# Fitting a minibinder to a bacterial nucleotidyltransferase

The surface this binder covers is a mostly helical face of a bacterial nucleotidyltransferase, where nonpolar side chains lie among charged and polar ones. Our 63-residue minibinder meets it with two helices and a trailing loop.

The target sequence: MQDIRWQQRFDNLQSAYSRLQEAVAANKQAPDNQLIQMALIKSFEMTFELSWKTMKDYLKYNGIDVKLPREIIKQAFATDLITDGQMWMDMLEDRNLMAHTYDEARALEAIDHICRRYLAGLEQLHQYLCARLA

The starting binder: MSRDERDIRRAWRLLLAGFHALWVIGDEDAARRYYREAEEIARRYAERNGLDFSLFEDDEDDQ

Modelled complex:
Amino acid sequence: MQDIRWQQRFDNLQSAYSRLQEAVAANKQAPDNQLIQMALIKSFEMTFELSWKTMKDYLKYNGIDVKLPREIIKQAFATDLITDGQMWMDMLEDRNLMAHTYDEARALEAIDHICRRYLAGLEQLHQYLCARLA
Amino acid sequence: MSRDERDIRRAWRLLLAGFHALWVIGDEDAARRYYREAEEIARRYAERNGLDFSLFEDDEDDQ
């Protein structure tokens, strides 16, 4: 499976996800540390961007050519690439709110959602794609 | 408001401006400039306060 685009992007996603997991663990131990909060949000942005782009590349490799994030999430759910489509839509909404409002409070709310809920869906996608590398 | 508080608020706003530049506008060069500026402020804040900065850094962009 050399030079397969979704696999190349998945390598980058695995690295970004590892950094996100580290930041989430650090936030739990020091929840008021604003450097950790910013690092967490930065790594989440990178992980989310790489996630939907990896899903886009994977779907295209399998004959489904969709380009917009909401359509990609819909097709990923329809094809069982992801199991919780609503969680992925909620992640997209949190990302959009942060990008439009420039509001630290929205970022802190997103951190709570990431730590409590979003990691499970990110892990599910990771496991799905890992099984497809073989 | 203390210098530390001003710097942290500014770093947040620059980080979020980078997200806007990248996600809403599609200007990757502007986003990188915002991220670099936020990182520089956060690094100086961390140094002044003896805080670990490693989680914030990009491995390839670290100087």
């Amino acid at each position: 499976m050399q030079d397969i685009r979704w696999q190349q992007r998945f390598d980058n996603l695995q690295s970004a996800y590892s950094r996100l997991q580290e930041a989430v663990a650090a936030n739990k131990q020091a929840p008021d540390n604003q450097l950790i909060q910013m690092a967490l949000i930065k790594s989440f942005e990178m992980t989310f961007e790489l996630s939907w782009k990896t899903m886009k590349d994977y779907l295209k490799y399998n004959g489904i050519d969709v380009k917009l994030p909401r359509e990609i999430i819909k097709q990923a759910f329809a094809t069982d690439l992801i199991t919780d489509g609503q969680m992925w839509m909620d992640m997209l909404e949190d990302r959009n709110l942060m990008a439009h409002t420039y509001d630290e409070a929205r970022a802190l709310e997103a951190i709570d959602h990431i730590c409590r809920r979003y990691l499970a869906g990110l892990e599910q996608l990771h496991q799905y794609l890992c099984a497809r590398l073989a | 408001m203390s210098r530390d508080e001003r710097d942290i608020r500014r770093a947040w706003r620059l980080l979020l401006a980078g997200f806007h530049a990248l996600w809403v506008i599609g200007d990757e060069d502007a986003a990188r400039r915002y991220y670099r500026e936020a990182e520089e402020i956060a690094r100086r804040y961390a140094e002044r306060n003896g805080l670990d900065f490693s989680l914030f850094e990009d491995d390839e962009d670290d100087q």

All structures and binding effects here are computed rather than measured, and they may be mistaken. Each round makes substitutions in the best binder so far, which we call the parent sequence.

## 1. Positions 22, 51 and 55

What happens if we change leucine 22 to glutamate, leucine 51 to phenylalanine and leucine 55 to aspartate?

Predicted affinity falls sharply, and no reliable complex emerges. Binder Leu22 lies near target Glu49, and Leu55 rests against target Glu22, so both new acids may be repelled. We cannot separate that from the larger side chain at 51, beside target Leu35.

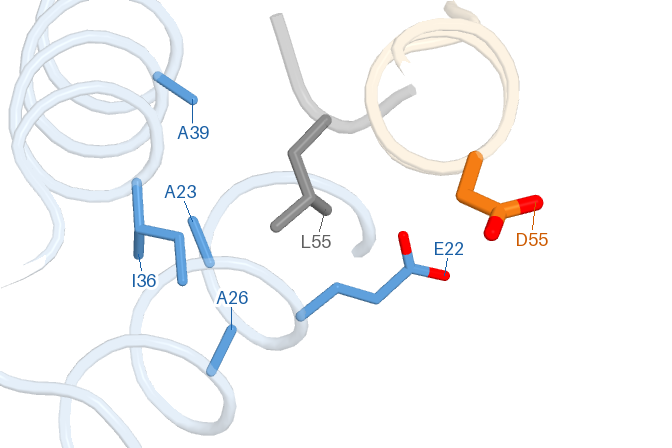
Leucine 55 to aspartate, overlaid on the parent pose near target Glu22 and Ala23, with the old side chain gray, the new one orange and target residues blue. In every panel, a dashed line is a polar contact in that particular model; the discussion ignores those that don't recur across predictions.

## 2. Positions 12, 24 and 57

How does the binder fare with tryptophan 12 to tyrosine, valine 24 to aspartate and glutamate 57 to alanine?

The set is expected to reduce affinity greatly. Trp12, on the binder's first helix, hydrogen-bonds to target Gln34 and covers the target's Gln37, Met38, Ile41, Glu104 and Ala107. Tyrosine keeps only Met38 and adds target Tyr102. Asp24 loosens from target Ala99 and His100, and binder His20 loses its contacts, so several causes are possible.

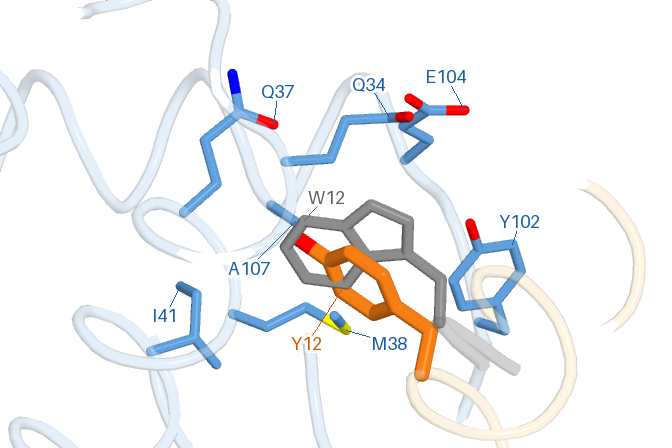
Tryptophan 12 to tyrosine, with target Gln34, Met38 and Tyr102.

## 3. Positions 23, 42 and 56

What about tryptophan 23 to leucine, alanine 42 to phenylalanine and phenylalanine 56 to serine?

This is predicted to be very damaging, leaving the binder's placement uncertain. Trp23 reaches target Trp52, Arg95 and their neighbours, while Phe56 lies across target Met38, Ala39 and Lys42. Removing both aromatics probably sacrifices buried surface, and Phe42 might crowd target Leu35.

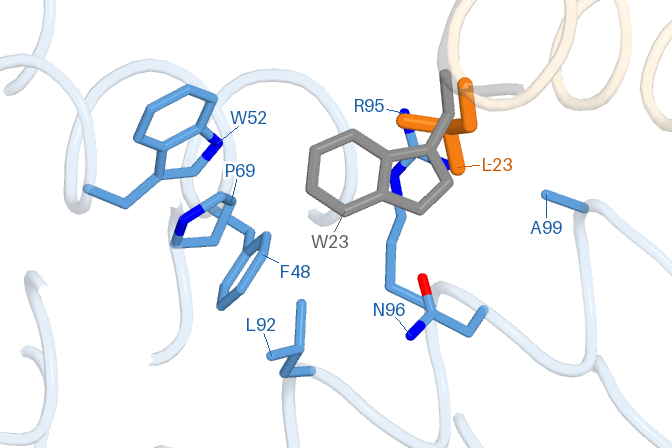
Tryptophan 23 to leucine, overlaid on the parent pose near target Trp52, Arg95 and Asn96.

## 4. Positions 12, 24 and 57

Suppose we combine tryptophan 12 to tyrosine and glutamate 57 to alanine with valine 24 to glutamate. What would you expect?

Predicted affinity falls steeply. This time Tyr12 retains much of tryptophan's packing and hydrogen-bonds to target Gln37. Glu24, however, finds no lasting partner, and binder His20 again disengages from target Ala99 and Tyr102. An acid may suit valine's nonpolar contact poorly, but neither round isolates it.

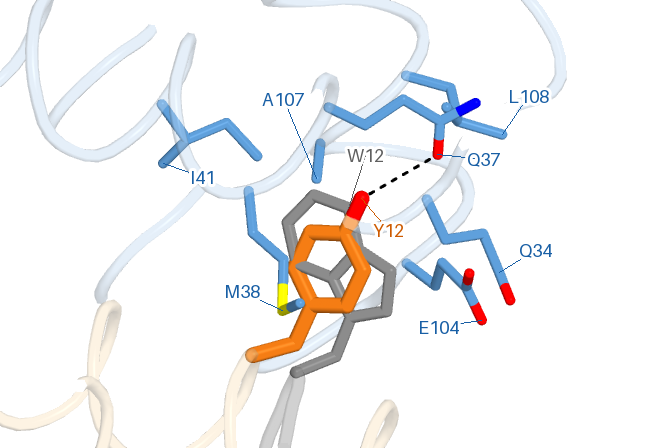
Tryptophan 12 to tyrosine, with target Gln37, Met38, Ile41 and Glu104.

## 5. Position 59

Does changing aspartate 59 to tyrosine in the loop matter?

Predicted affinity barely moves, and the substitution is not kept. Aspartate has no stable contact, whereas tyrosine leans on target Lys42 and Met46. Binder Asp58 meanwhile loses its salt bridge to that lysine, perhaps cancelling the gain.

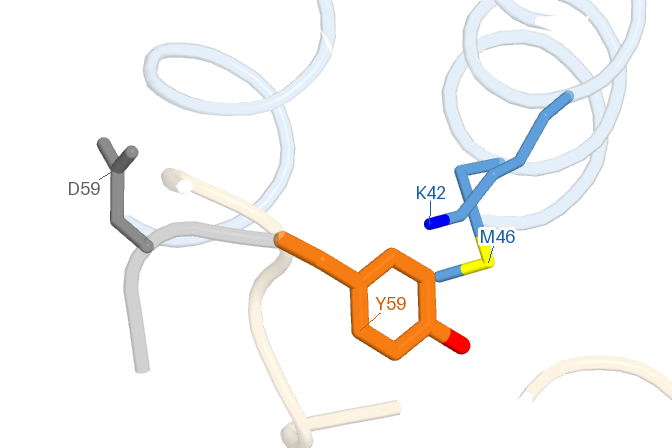
Aspartate 59 to tyrosine near target Lys42 and Met46, with the parent overlaid on the new pose.

## 6. Positions 11, 45 and 55

Where do alanine 11 to valine, tyrosine 45 to leucine and leucine 55 to tryptophan take us?

They are expected to reduce affinity severely, and the model offers no dependable arrangement. Ala11 sits against target Met38, Tyr45 against target Leu35, and Leu55 against target Glu22 and Ala23. Extra bulk at 11 or 55 may not fit, though the contacts cannot settle this.

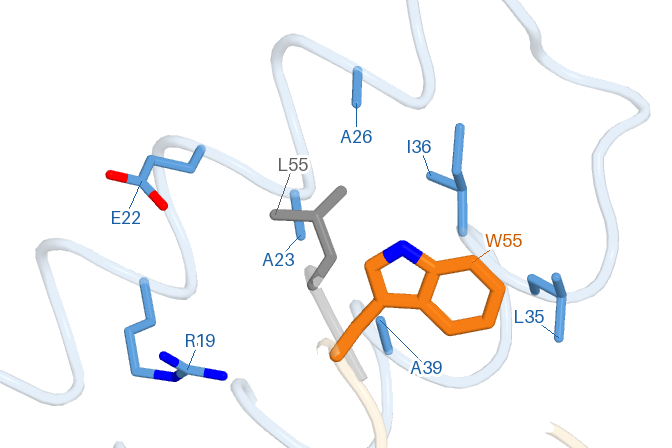
Leucine 55 to tryptophan, overlaid on the parent pose near target Arg19, Glu22 and Ala23.

## 7. Position 12

What does tryptophan 12 to histidine do on its own?

It is predicted to be highly damaging, with no convincing bound structure. Histidine is aromatic and can hydrogen-bond, but it is smaller and more polar. It probably cannot span the patch from target Met38 to Ala107 as the indole does.

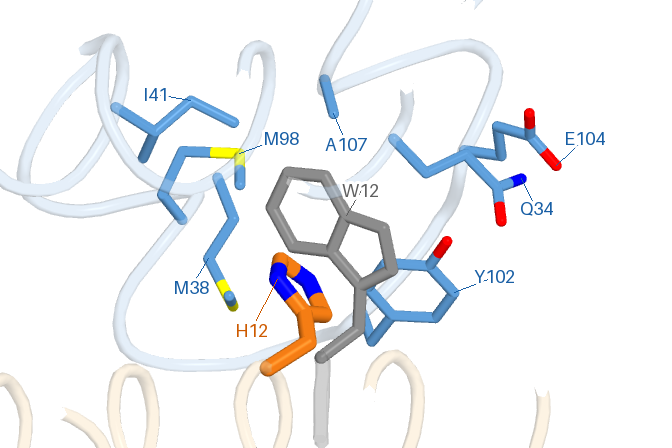
Tryptophan 12 to histidine, with target Gln34, Met38, Ile41 and Ala107.

## 8. Position 57

How does the loop respond when we change glutamate 57 to proline?

Predicted affinity rises, and this becomes the parent sequence. Glutamate makes a backbone hydrogen bond to target Arg19, whereas proline nestles against target Ala39, Lys42 and Met46. Binder Tyr35 also gains contact with that lysine, although Phe56 and Asp58 lose their polar bonds to it and Trp23 leaves target Trp52. Nonpolar packing and a stiffer loop plausibly outweigh those losses.

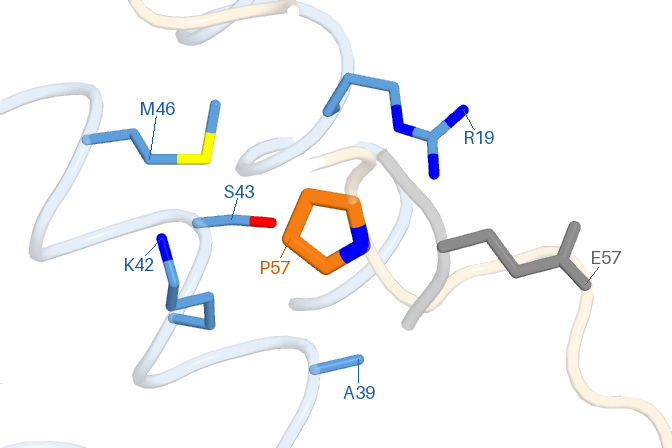
Glutamate 57 to proline near target Ala39, Lys42 and Met46, with the earlier binder overlaid on the new pose.

## 9. Position 15

What follows from changing leucine 15 to valine?

Predicted affinity falls a long way. Leucine presses against target Met38 and Lys42, but valine only grazes the target's Met38 and Ile41, and binder Pro57 slips off target Ala39. Shorter reach is a likely cause, and valine also favors helices less.

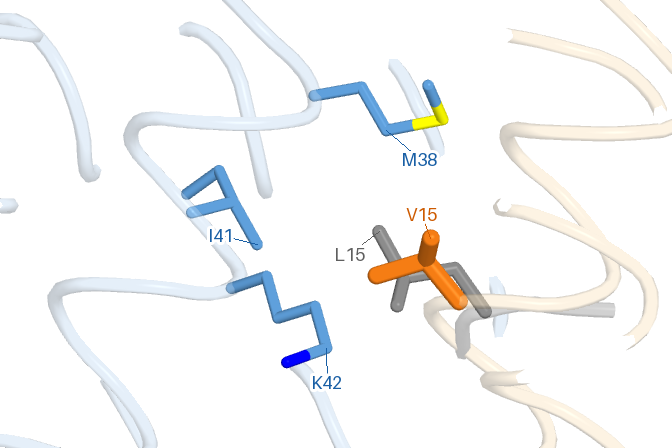
Leucine 15 to valine, with target Met38, Ile41 and Lys42.

## 10. Position 19

And phenylalanine 19 to methionine, one turn along the helix?

This is predicted to be tolerated, with no clear gain, so the parent sequence stays. Methionine keeps target Glu45, Met98 and Ala99 but gives up target Ile41 and Lys42. Binder Leu15 takes up that isoleucine, which may compensate.

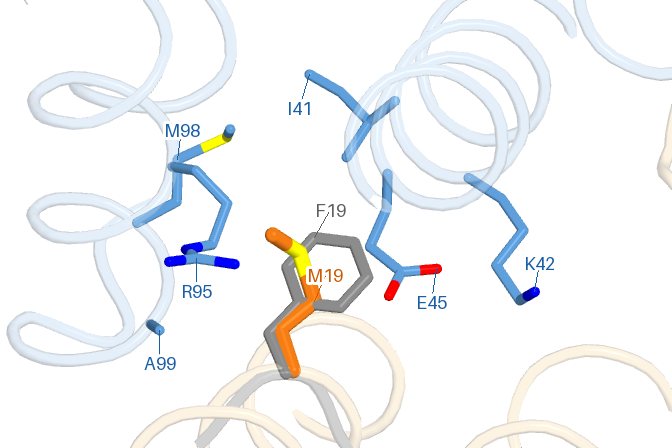
Phenylalanine 19 to methionine, with target Ile41, Glu45, Met98 and Ala99.

## 11. Positions 15, 46 and 62

What do you make of leucine 15 to arginine, alanine 46 to leucine and aspartate 62 to proline?

Together they are expected to reduce affinity drastically, and the binder cannot be placed with confidence. Arginine brings a positive charge to a packing position beside target Lys42, a plausible problem. Added bulk at 46, near target Leu35, or proline at 62, by target Met46, could also contribute.

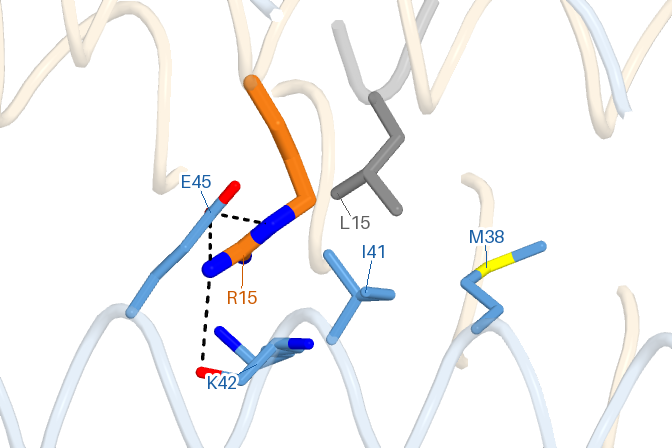
Leucine 15 to arginine, with target Met38, Lys42 and Glu45.

## 12. Positions 11, 12 and 22

How about alanine 11 to methionine, tryptophan 12 to asparagine and leucine 22 to histidine?

The combination is predicted to be severely damaging and yields no trustworthy complex. Ala11 and Trp12 both cover target Met38, while Leu22 only brushes target Glu45. Round 7 suggests that losing tryptophan could suffice, without clearing the other substitutions.

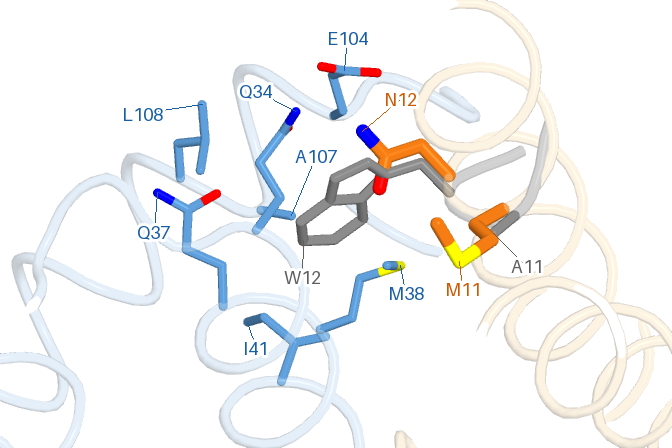
Tryptophan 12 to asparagine and alanine 11 to methionine, overlaid on the parent pose near target Gln34, Met38 and Ile41.

## 13. Position 20

What changes when we take histidine 20 to asparagine?

Predicted affinity holds about steady, and histidine stays. Both side chains hydrogen-bond to the target's Ala99 backbone and Tyr102, and both lie against that tyrosine. The amide apparently does the same job as the ring.

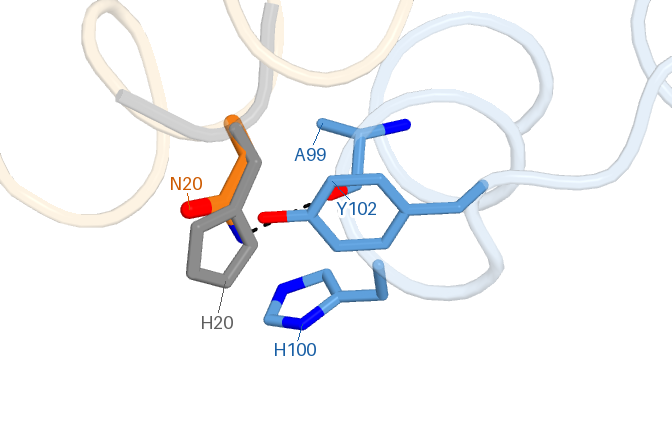
Histidine 20 to asparagine, with target Ala99, His100 and Tyr102.

## 14. Position 62

Near the binder's tip, what is the effect of aspartate 62 to phenylalanine?

It is expected to leave affinity much the same and is not retained. Either residue touches target Met46. New contacts of binder Trp23 with target Pro69 and binder Leu55 with target Ile36 bring no evident benefit, for reasons the structure leaves unclear.

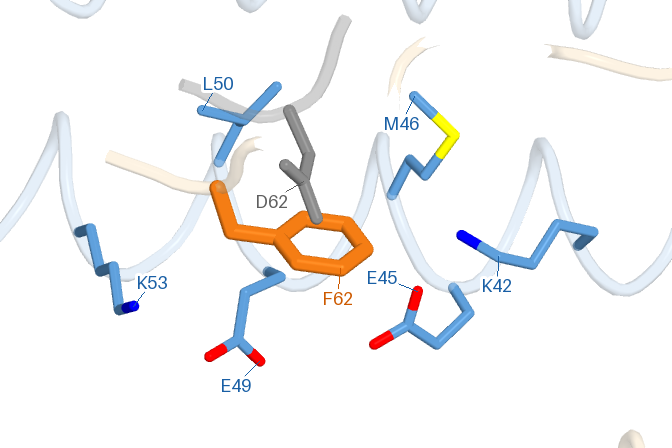
Aspartate 62 to phenylalanine, with target Met46, Glu49 and Leu50.

## 15. Positions 19, 22 and 42

What if we combine phenylalanine 19 to methionine, leucine 22 to lysine and alanine 42 to leucine?

The set is predicted to be advantageous, and all three enter the parent sequence. Where Leu22 hardly reaches the target, Lys22 forms salt bridges with target Glu45 and Glu49. On the second helix, Leu42 settles against target Leu35 and Met38, which alanine only skims, although binder Tyr45 loses its contact there. Binder Trp23 adds a hydrogen bond to target Glu45.

Met19 makes the same contacts as in round 10, where it is neutral alone. The gain therefore probably comes from charge pairing, fuller packing or both.

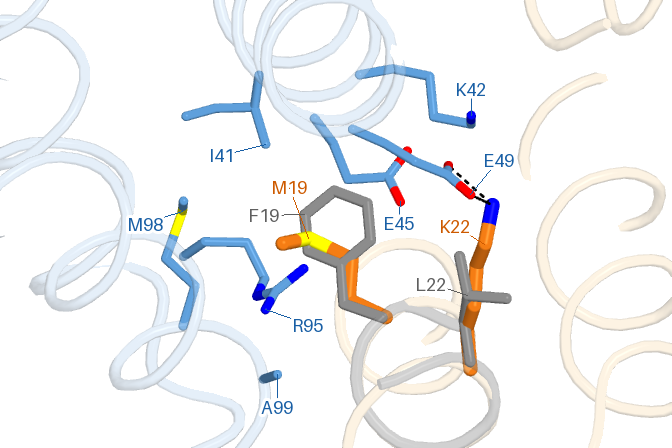
Phenylalanine 19 to methionine and leucine 22 to lysine, with target Glu45, Glu49 and Met98.

## 16. Position 20

How does histidine 20 to arginine compare?

It is predicted to be tolerated but no better, so it is set aside. Arginine loses the hydrogen bond to the target's Ala99 backbone and scarcely meets target Tyr102. These contacts seem dispensable here, which cautions against blaming their loss for rounds 2 and 4.

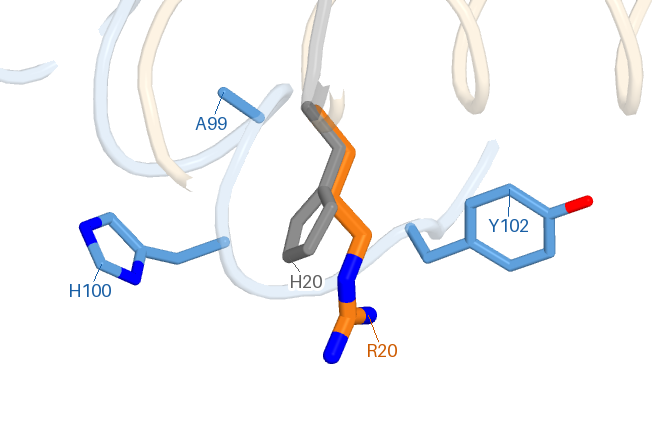
Histidine 20 to arginine, with target Ala99, His100 and Tyr102.

## 17. Position 16

What would you predict for leucine 16 to phenylalanine?

Predicted affinity is essentially unchanged, and leucine remains. The ring keeps target Tyr102 and Asp103 and extends to target Met98, Glu104 and Ala107. The contacts do not explain why this wider coverage earns nothing.

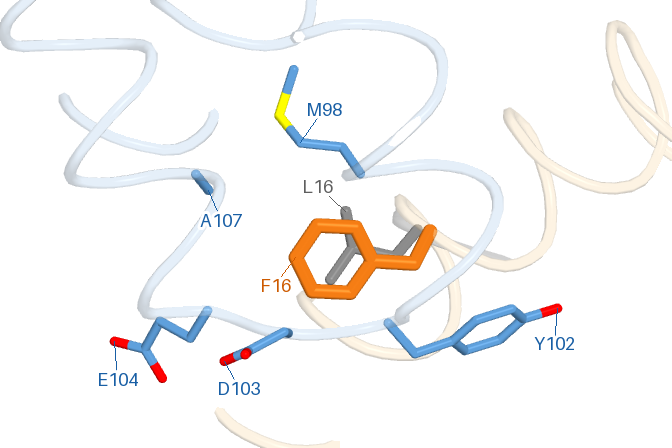
Leucine 16 to phenylalanine, with target Met98, Tyr102, Asp103 and Ala107.

## What the predictions favor

The best design comes from round 15 and carries Met19, Lys22, Leu42 and Pro57. Its complex is confidently modelled, and its predicted affinity is far above that of the start.

Its sequence: MSRDERDIRRAWRLLLAGMHAKWVIGDEDAARRYYREAEEILRRYAERNGLDFSLFPDDEDDQ

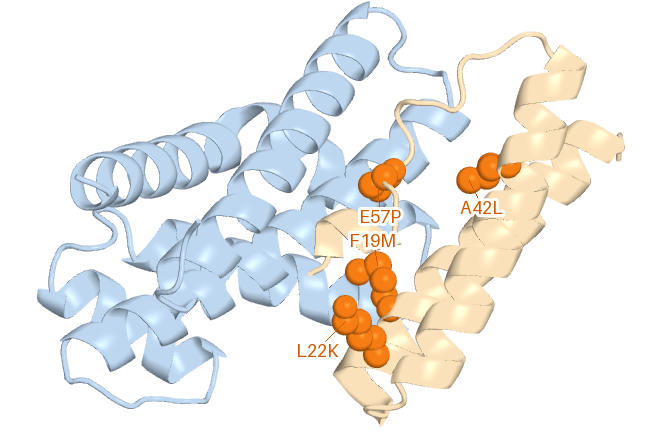
The whole final complex, with the target pale blue, the binder pale orange and side chains that differ from the start as orange spheres.

So what does this target want? The predictions favor a broad aromatic at binder position 12 and leucine's reach at 15, both covering target Met38 and Ile41. Single substitutions support these choices, as they do proline at 57, against target Ala39, Lys42 and Met46. Lysine at 22, facing target Glu45 and Glu49, and leucine at 42, against target Leu35 and Met38, are favored as part of a set. Binder Trp23 and Phe56 pack extensively, though neither is tested alone, while positions 16, 19, 20, 59 and 62 accept the alternatives tried.

The predictions argue against shrinking the binder's Trp12 or Leu15. More tentatively, since the evidence comes from combined substitutions, they discourage acids at 22, 24 and 55, arginine at 15 and extra bulk at 11.